# Mutations in a minibinder against a STAS/SEC14 domain-containing protein

The target was a bacterial STAS/SEC14 domain-containing protein.

Target sequence: MIAHELLSDQSILIVTPEGPLKKSDFKNLAKVVDSYLEREDRLNGLMIYTESFPGWSNFAGFISHMRFVNNHHRSIVKIAAVTDSGFLSILPRIADHFLKAEIKHFNYSDKDEALSWLTM

Starting binder sequence: SPSEEEKERLREAIIDAAEYAMDKVLDKMEDILEEAEKNGETEAEIGKKLVDLIKAMGYISYVEAVLLKAVDNLQ

A model of the two together, with the target as the first chain:
Amino acid sequence: MIAHELLSDQSILIVTPEGPLKKSDFKNLAKVVDSYLEREDRLNGLMIYTESFPGWSNFAGFISHMRFVNNHHRSIVKIAAVTDSGFLSILPRIADHFLKAEIKHFNYSDKDEALSWLTM
Amino acid sequence: SPSEEEKERLREAIIDAAEYAMDKVLDKMEDILEEAEKNGETEAEIGKKLVDLIKAMGYISYVEAVLLKAVDNLQ
């Protein structure tokens, strides 16, 4: 499950993974992002807010995650990973695919600093 | 020597090609999952069928990065 909060005024989407990720999680998240992008060219900021990365329930979840990334990576200006997890170090080769987005890591306790950075 | 505008058009073309290639790999992986569901296959059986396609995703990302770096280095 992925909880989400859209800060429409700031064009920031906060996503909180709350358990092993599955296909329906990314289907729902894509609806939120695509609905916003019907009105706007880009999402200024995406925050991934989680203490630790929960992983995927199955291959369908993994493939849906990669499809979501491939479909949306150009539409997001900045990505803040607000987490005590090292999951960004797990995906170094796939991270190169996001050369257009600016990506920055913050500790889980630094959510407010991350929000400030996303609005810059 | 290409202009910065020409370099940006090359970057966009490279990124577009990588996205297209990723979509095709993901399409094939989804086809494999659909057949596996019909056949009652386990996640272990599915994983064996997906391993080369997961590697292909890595290769696409690597080639994209190499080509974008080559554009940056054009005189």

All structures and outcomes described here were predicted computationally, and none was measured in a laboratory.

## The acidic residues of helix 1

Introducing E12D into the binder left its predicted affinity essentially unchanged. The glutamate had formed a salt bridge with target R74, whereas the shorter aspartate paired with target K100, so one ion pair may have compensated for the other. The starting design remained the parent, the sequence from which variants were made.

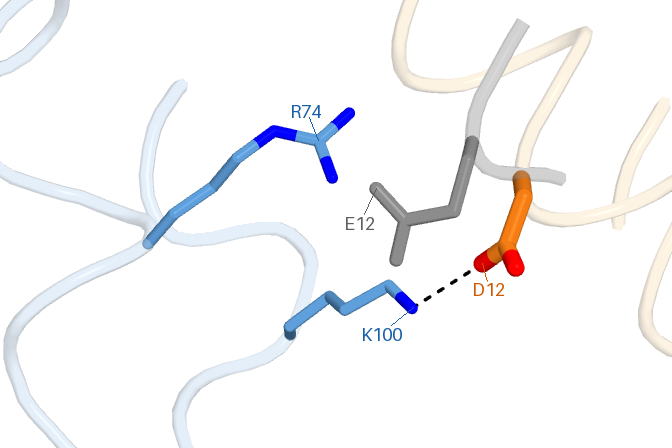
E12D beside target R74 and K100, with the old side chain in gray, the new one in orange and target residues in blue. Only one of the repeated predictions is pictured each time, with dashes for its possible hydrogen bonds; the text goes by what most predictions agree on, which may be fewer bonds.

Carrying E8D, the binder was predicted to bind like the parent, which was retained. Shortening the side chain removed a salt bridge with target K100 and left no stable contact, suggesting that this ion pair contributed little.

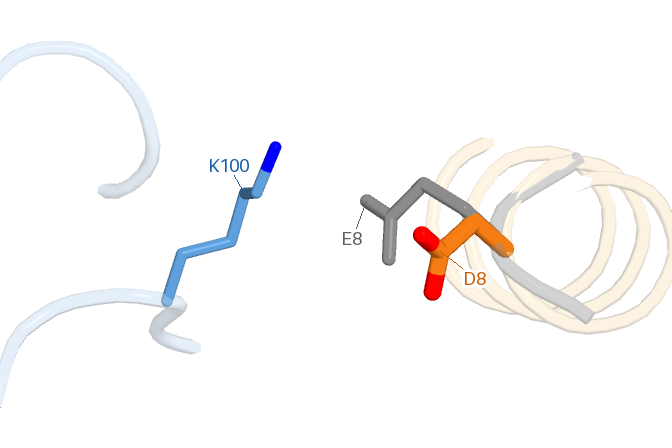
E8D shown with target K100.

E19K made the modelled binder hold the target less tightly and was discarded. Glutamate had made a backbone hydrogen bond to target N70 and a salt bridge with R74, while lysine only grazed target N70 and N71. A positive charge was probably unwelcome so near the arginine.

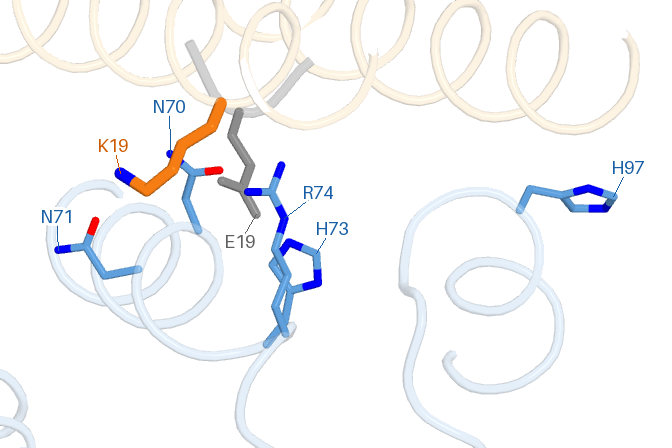
E19K among target N70, N71, H73 and R74.

## The surface around target F59, I63 and R67

For variant E30Y, predicted affinity was far lower than the parent's. The glutamate, on helix 1, had rested against target I63 and paired with R67. The variant could not be placed reliably on the target, perhaps because a bulky, neutral ring suited this charged site poorly.

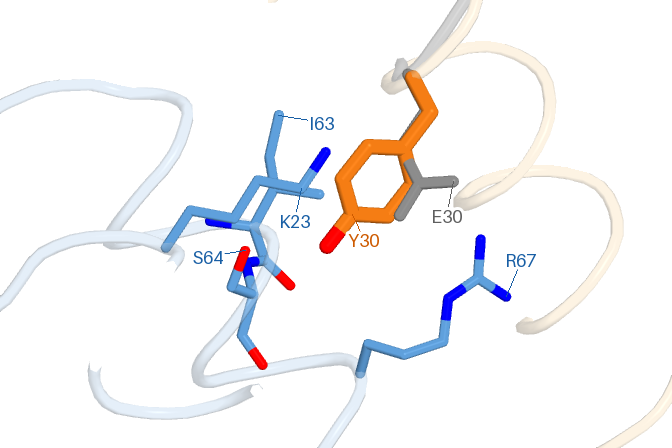
E30Y superimposed on the parent's pose, near target I63, S64 and R67.

Introducing L26W greatly decreased the computed affinity. Leucine had packed from helix 1 against target M66 and R67, and with tryptophan no dependable binding mode emerged. The site plausibly required something close to leucine's shape.

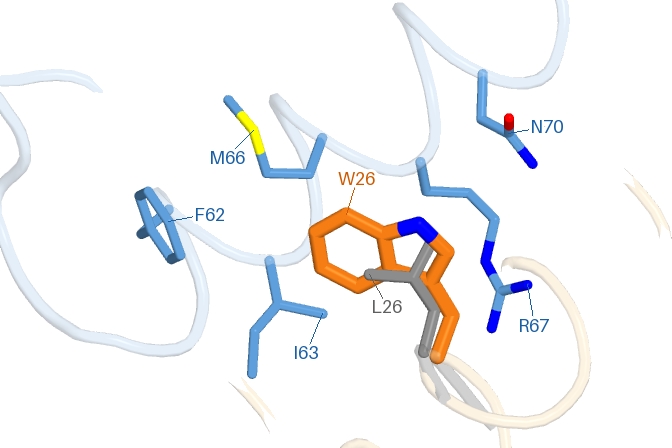
L26W overlaid on the parent's pose, with target I63, M66, R67 and N70.

With M57F in helix 2, the binder was expected to bind worse than the parent. Both side chains contacted target M66, and binder I54 even gained contact with target F59, so the contacts did not explain the decline.

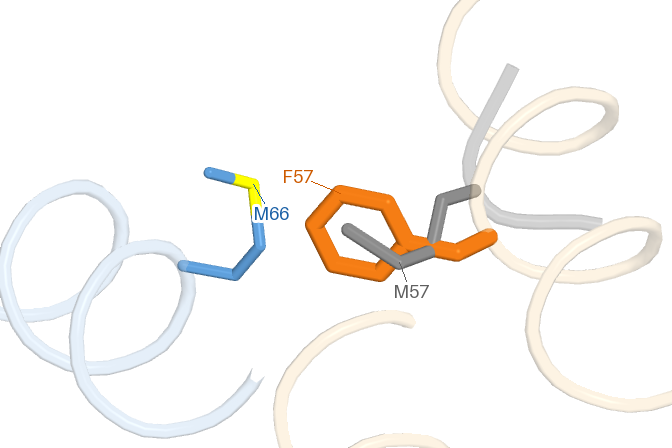
M57F next to target M66.

Together, L26V and M29T made predicted binding much weaker. In the parent, L26 lay against target M66 and R67, and M29 against target I63, but the variant had no well-defined position. Both replacements were shorter and β-branched, which could have impaired packing or the helix itself, although their effects were not separated.

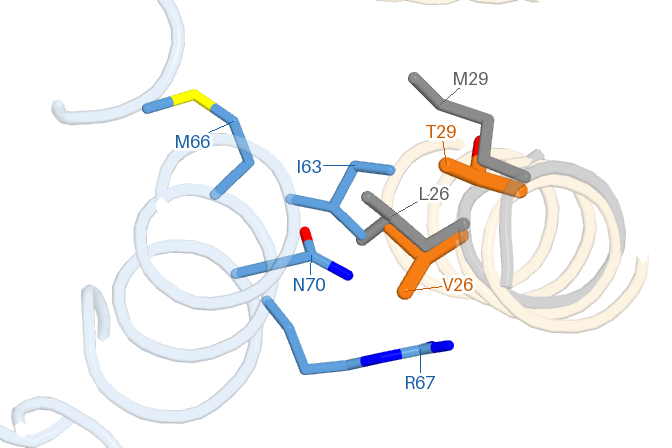
L26V and M29T placed on the parent's pose, beside target I63, M66 and R67.

The computed affinity of variant L33F fell far below the parent's. This helix 1 leucine had nestled among target F59, A60 and I63, whereas the variant's placement was uncertain. Since phenylalanine is also hydrophobic, its size or shape was the likelier problem.

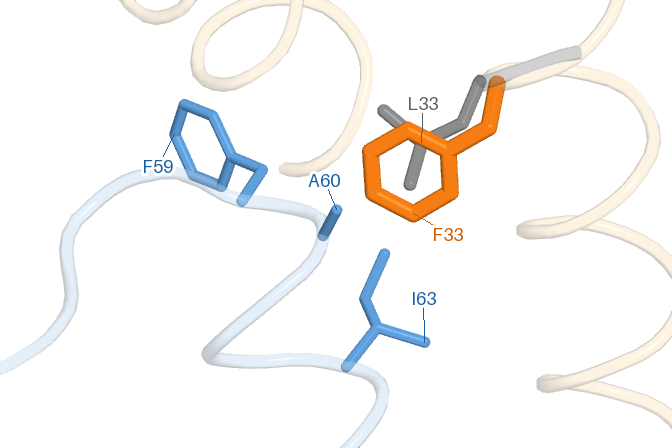
L33F superimposed on the parent's pose, with target F59, A60 and I63.

Introducing I15V, L26F and L33A sharply decreased predicted affinity, leaving no trustworthy model of the complex. Binder I15 had contacted target R74 and K100, and the leucines had covered the surface from target F59 to R67. No single mutation could be blamed, though the result fitted the earlier sensitivity of both leucines.

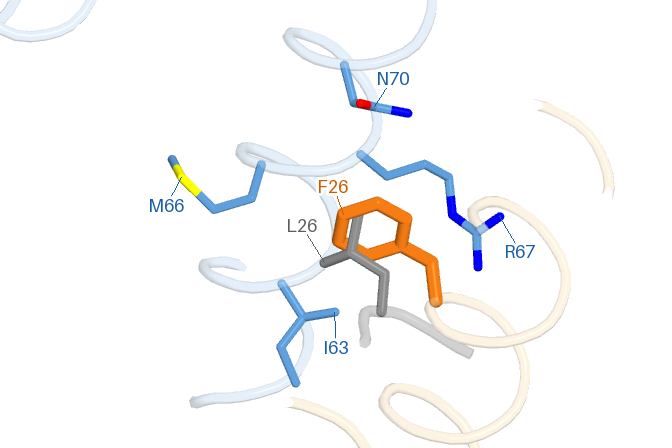
L26F with target I63, M66, R67 and N70.

## Contacts shared between the helices

Carrying M22K, E43L and G47A, the binder was predicted to bind worse than the parent, still the starting design. Position 22 kept its contact with target N70, and position 47 still only brushed target F59. Leucine 43 packed against that phenylalanine but lacked the glutamate's hydrogen bond to its backbone and its contact with target N58, a possible cause of the decline. Elsewhere, binder M57 left target M66, and binder L26 gained a backbone hydrogen bond to target R67.

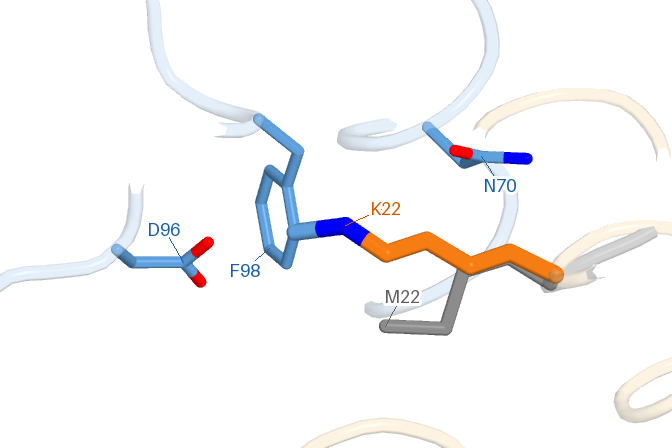
M22K shown with target N70, D96 and F98.

L50M with S61I left the modelled binder holding on about as tightly as before, and neither was kept. Methionine preserved the hydrophobic contact with target F59. Serine 61 had skimmed target I94 and H97, whereas isoleucine reached F98. Other contacts formed, including binder M57 with target F62, while binder I15 lost target K100.

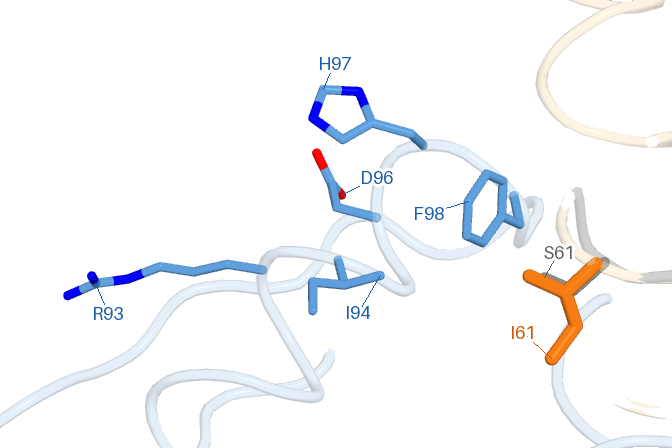
S61I among target I94, H97 and F98.

For the variant combining M29Q, E30D and L50M, predicted affinity was far lower. The original residues had engaged target I63, R67 and F59, and no reliable arrangement was found without them. The earlier tolerance of L50M pointed tentatively to the helix 1 mutations.

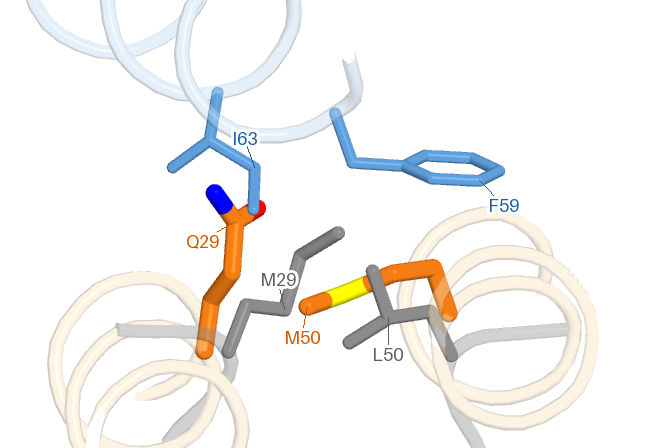
M29Q and L50M overlaid on the parent's pose, near target F59 and I63.

Introducing E30D alone left computed affinity about the same, and the parent stood. Aspartate gave up contact with target I63 but kept the salt bridge with R67, suggesting that charge mattered more than length. By inference, the preceding loss arose from M29Q or from the combination.

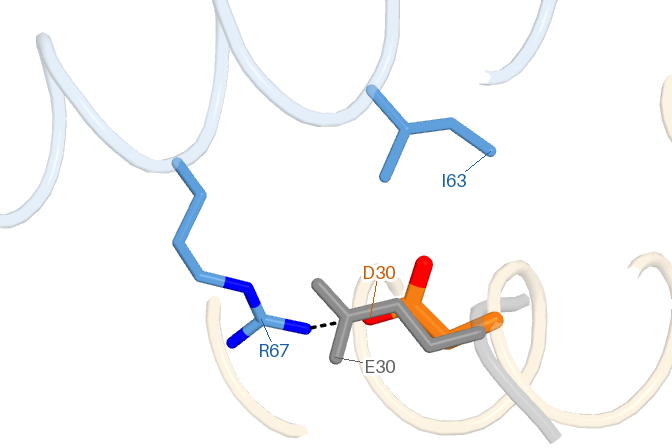
E30D beside target I63 and R67.

## The polar surface around target R74 and the binder's periphery

Bearing I15Y, E19D and D27N, the binder was expected to bind like the parent and did not replace it. Tyrosine kept contact with target K100 and made a backbone hydrogen bond to R74. Aspartate 19 still paired with target R74 but hydrogen-bonded to H73 and H97 instead of N70. At position 27, a hydrogen bond replaced the salt bridge with target R67. These gains and losses may have balanced.

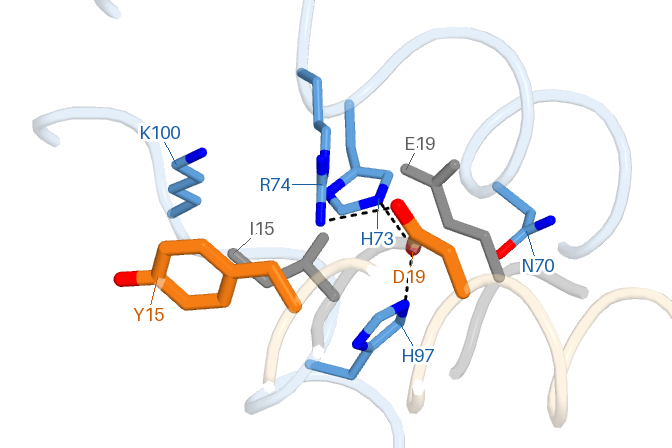
E19D and I15Y with target N70, H73, R74, H97 and K100.

D72A tightened predicted binding, and this variant became the parent. Neither residue at this helix 2 position made a lasting target contact. Binder L26 gained contact with target N70, and binder L50 replaced E30 against target I63. The effect was presumably indirect, perhaps reflecting alanine's greater helix propensity.

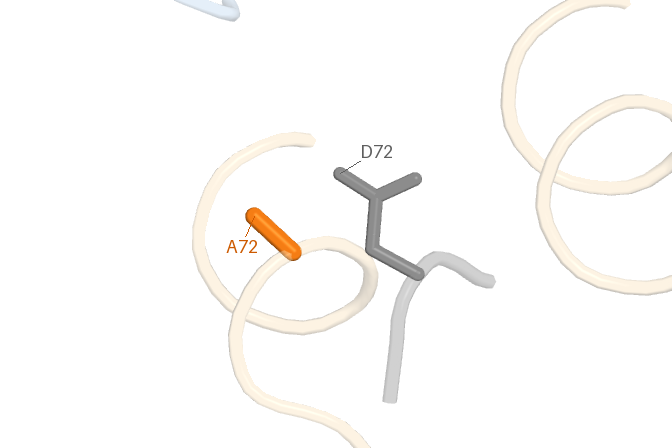
D72A, with no target residue near enough to be drawn.

The variant with E19N and M29S had higher predicted affinity than this new parent and succeeded it. Asparagine kept the backbone hydrogen bond to target N70 and exchanged the R74 salt bridge for a hydrogen bond to H73, so a negative charge appeared dispensable there. Serine still touched target I63. Binder L33 and I54 gained packing against target F59 and F62, respectively, while binder M57 lost target M66. Neither mutation could be credited alone.

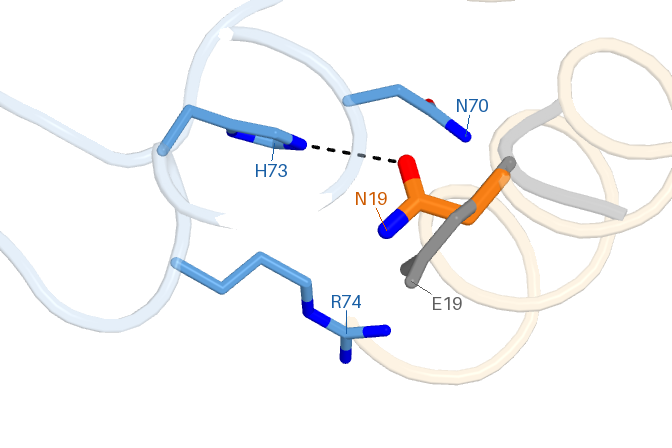
E19N beside target N70, H73 and R74.

Introducing I15Y, D27K and K69R increased predicted affinity, and all three were kept. Isoleucine 15 had contacted only target R74 in this parent, whereas the larger tyrosine also reached K100. Lysine 27 lost the salt bridge with target R67 and scarcely met it, and position 69 had no persistent contact before or after. An aromatic ring against long basic side chains offered a plausible explanation, but I15Y was never tested alone.

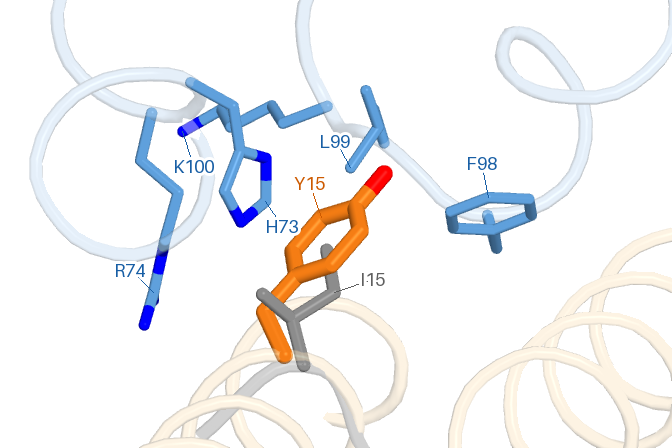
I15Y among target H73, R74, F98, L99 and K100.

## The interface as a whole

The best design carried I15Y, E19N, D27K, M29S, K69R and D72A, and was predicted to bind far better than the starting design, with a confidently modelled interface.

Final binder sequence: SPSEEEKERLREAIYDAANYAMDKVLKKSEDILEEAEKNGETEAEIGKKLVDLIKAMGYISYVEAVLLRAVANLQ

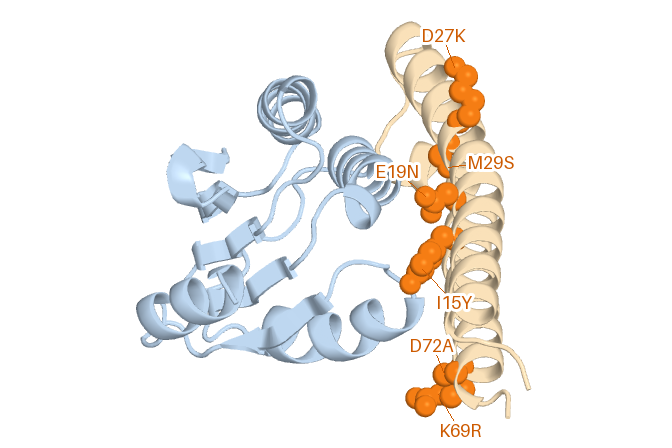
The final complex, with the target in pale blue, the binder in pale orange and side chains that differ from the start as orange spheres.

The predictions favored aliphatic side chains over the target's hydrophobic surface of F59, F62, I63 and M66. Binder L26 and L33 appeared especially sensitive, since every variant altering either fared far worse. Binder I46, L50 and I54 completed this packing, and binder E43 bonded to the backbone of target F59. Aromatic replacements were disfavored at binder positions 26, 30, 33 and 57. Position 29 accommodated methionine or a small serine, while threonine and glutamine occurred only in much poorer combinations.

On the polar surface, the favored design kept acids at binder positions 23 and 30 for target R67, and at 12 and 16 for target R74, although the salt bridges from binder positions 8 and 27 seemed expendable. At position 19 the predictions disfavored lysine and, in combination, favored a neutral hydrogen-bonding asparagine. They also favored tyrosine at position 15, with the same reservation, and alanine over aspartate at position 72, outside the direct interface.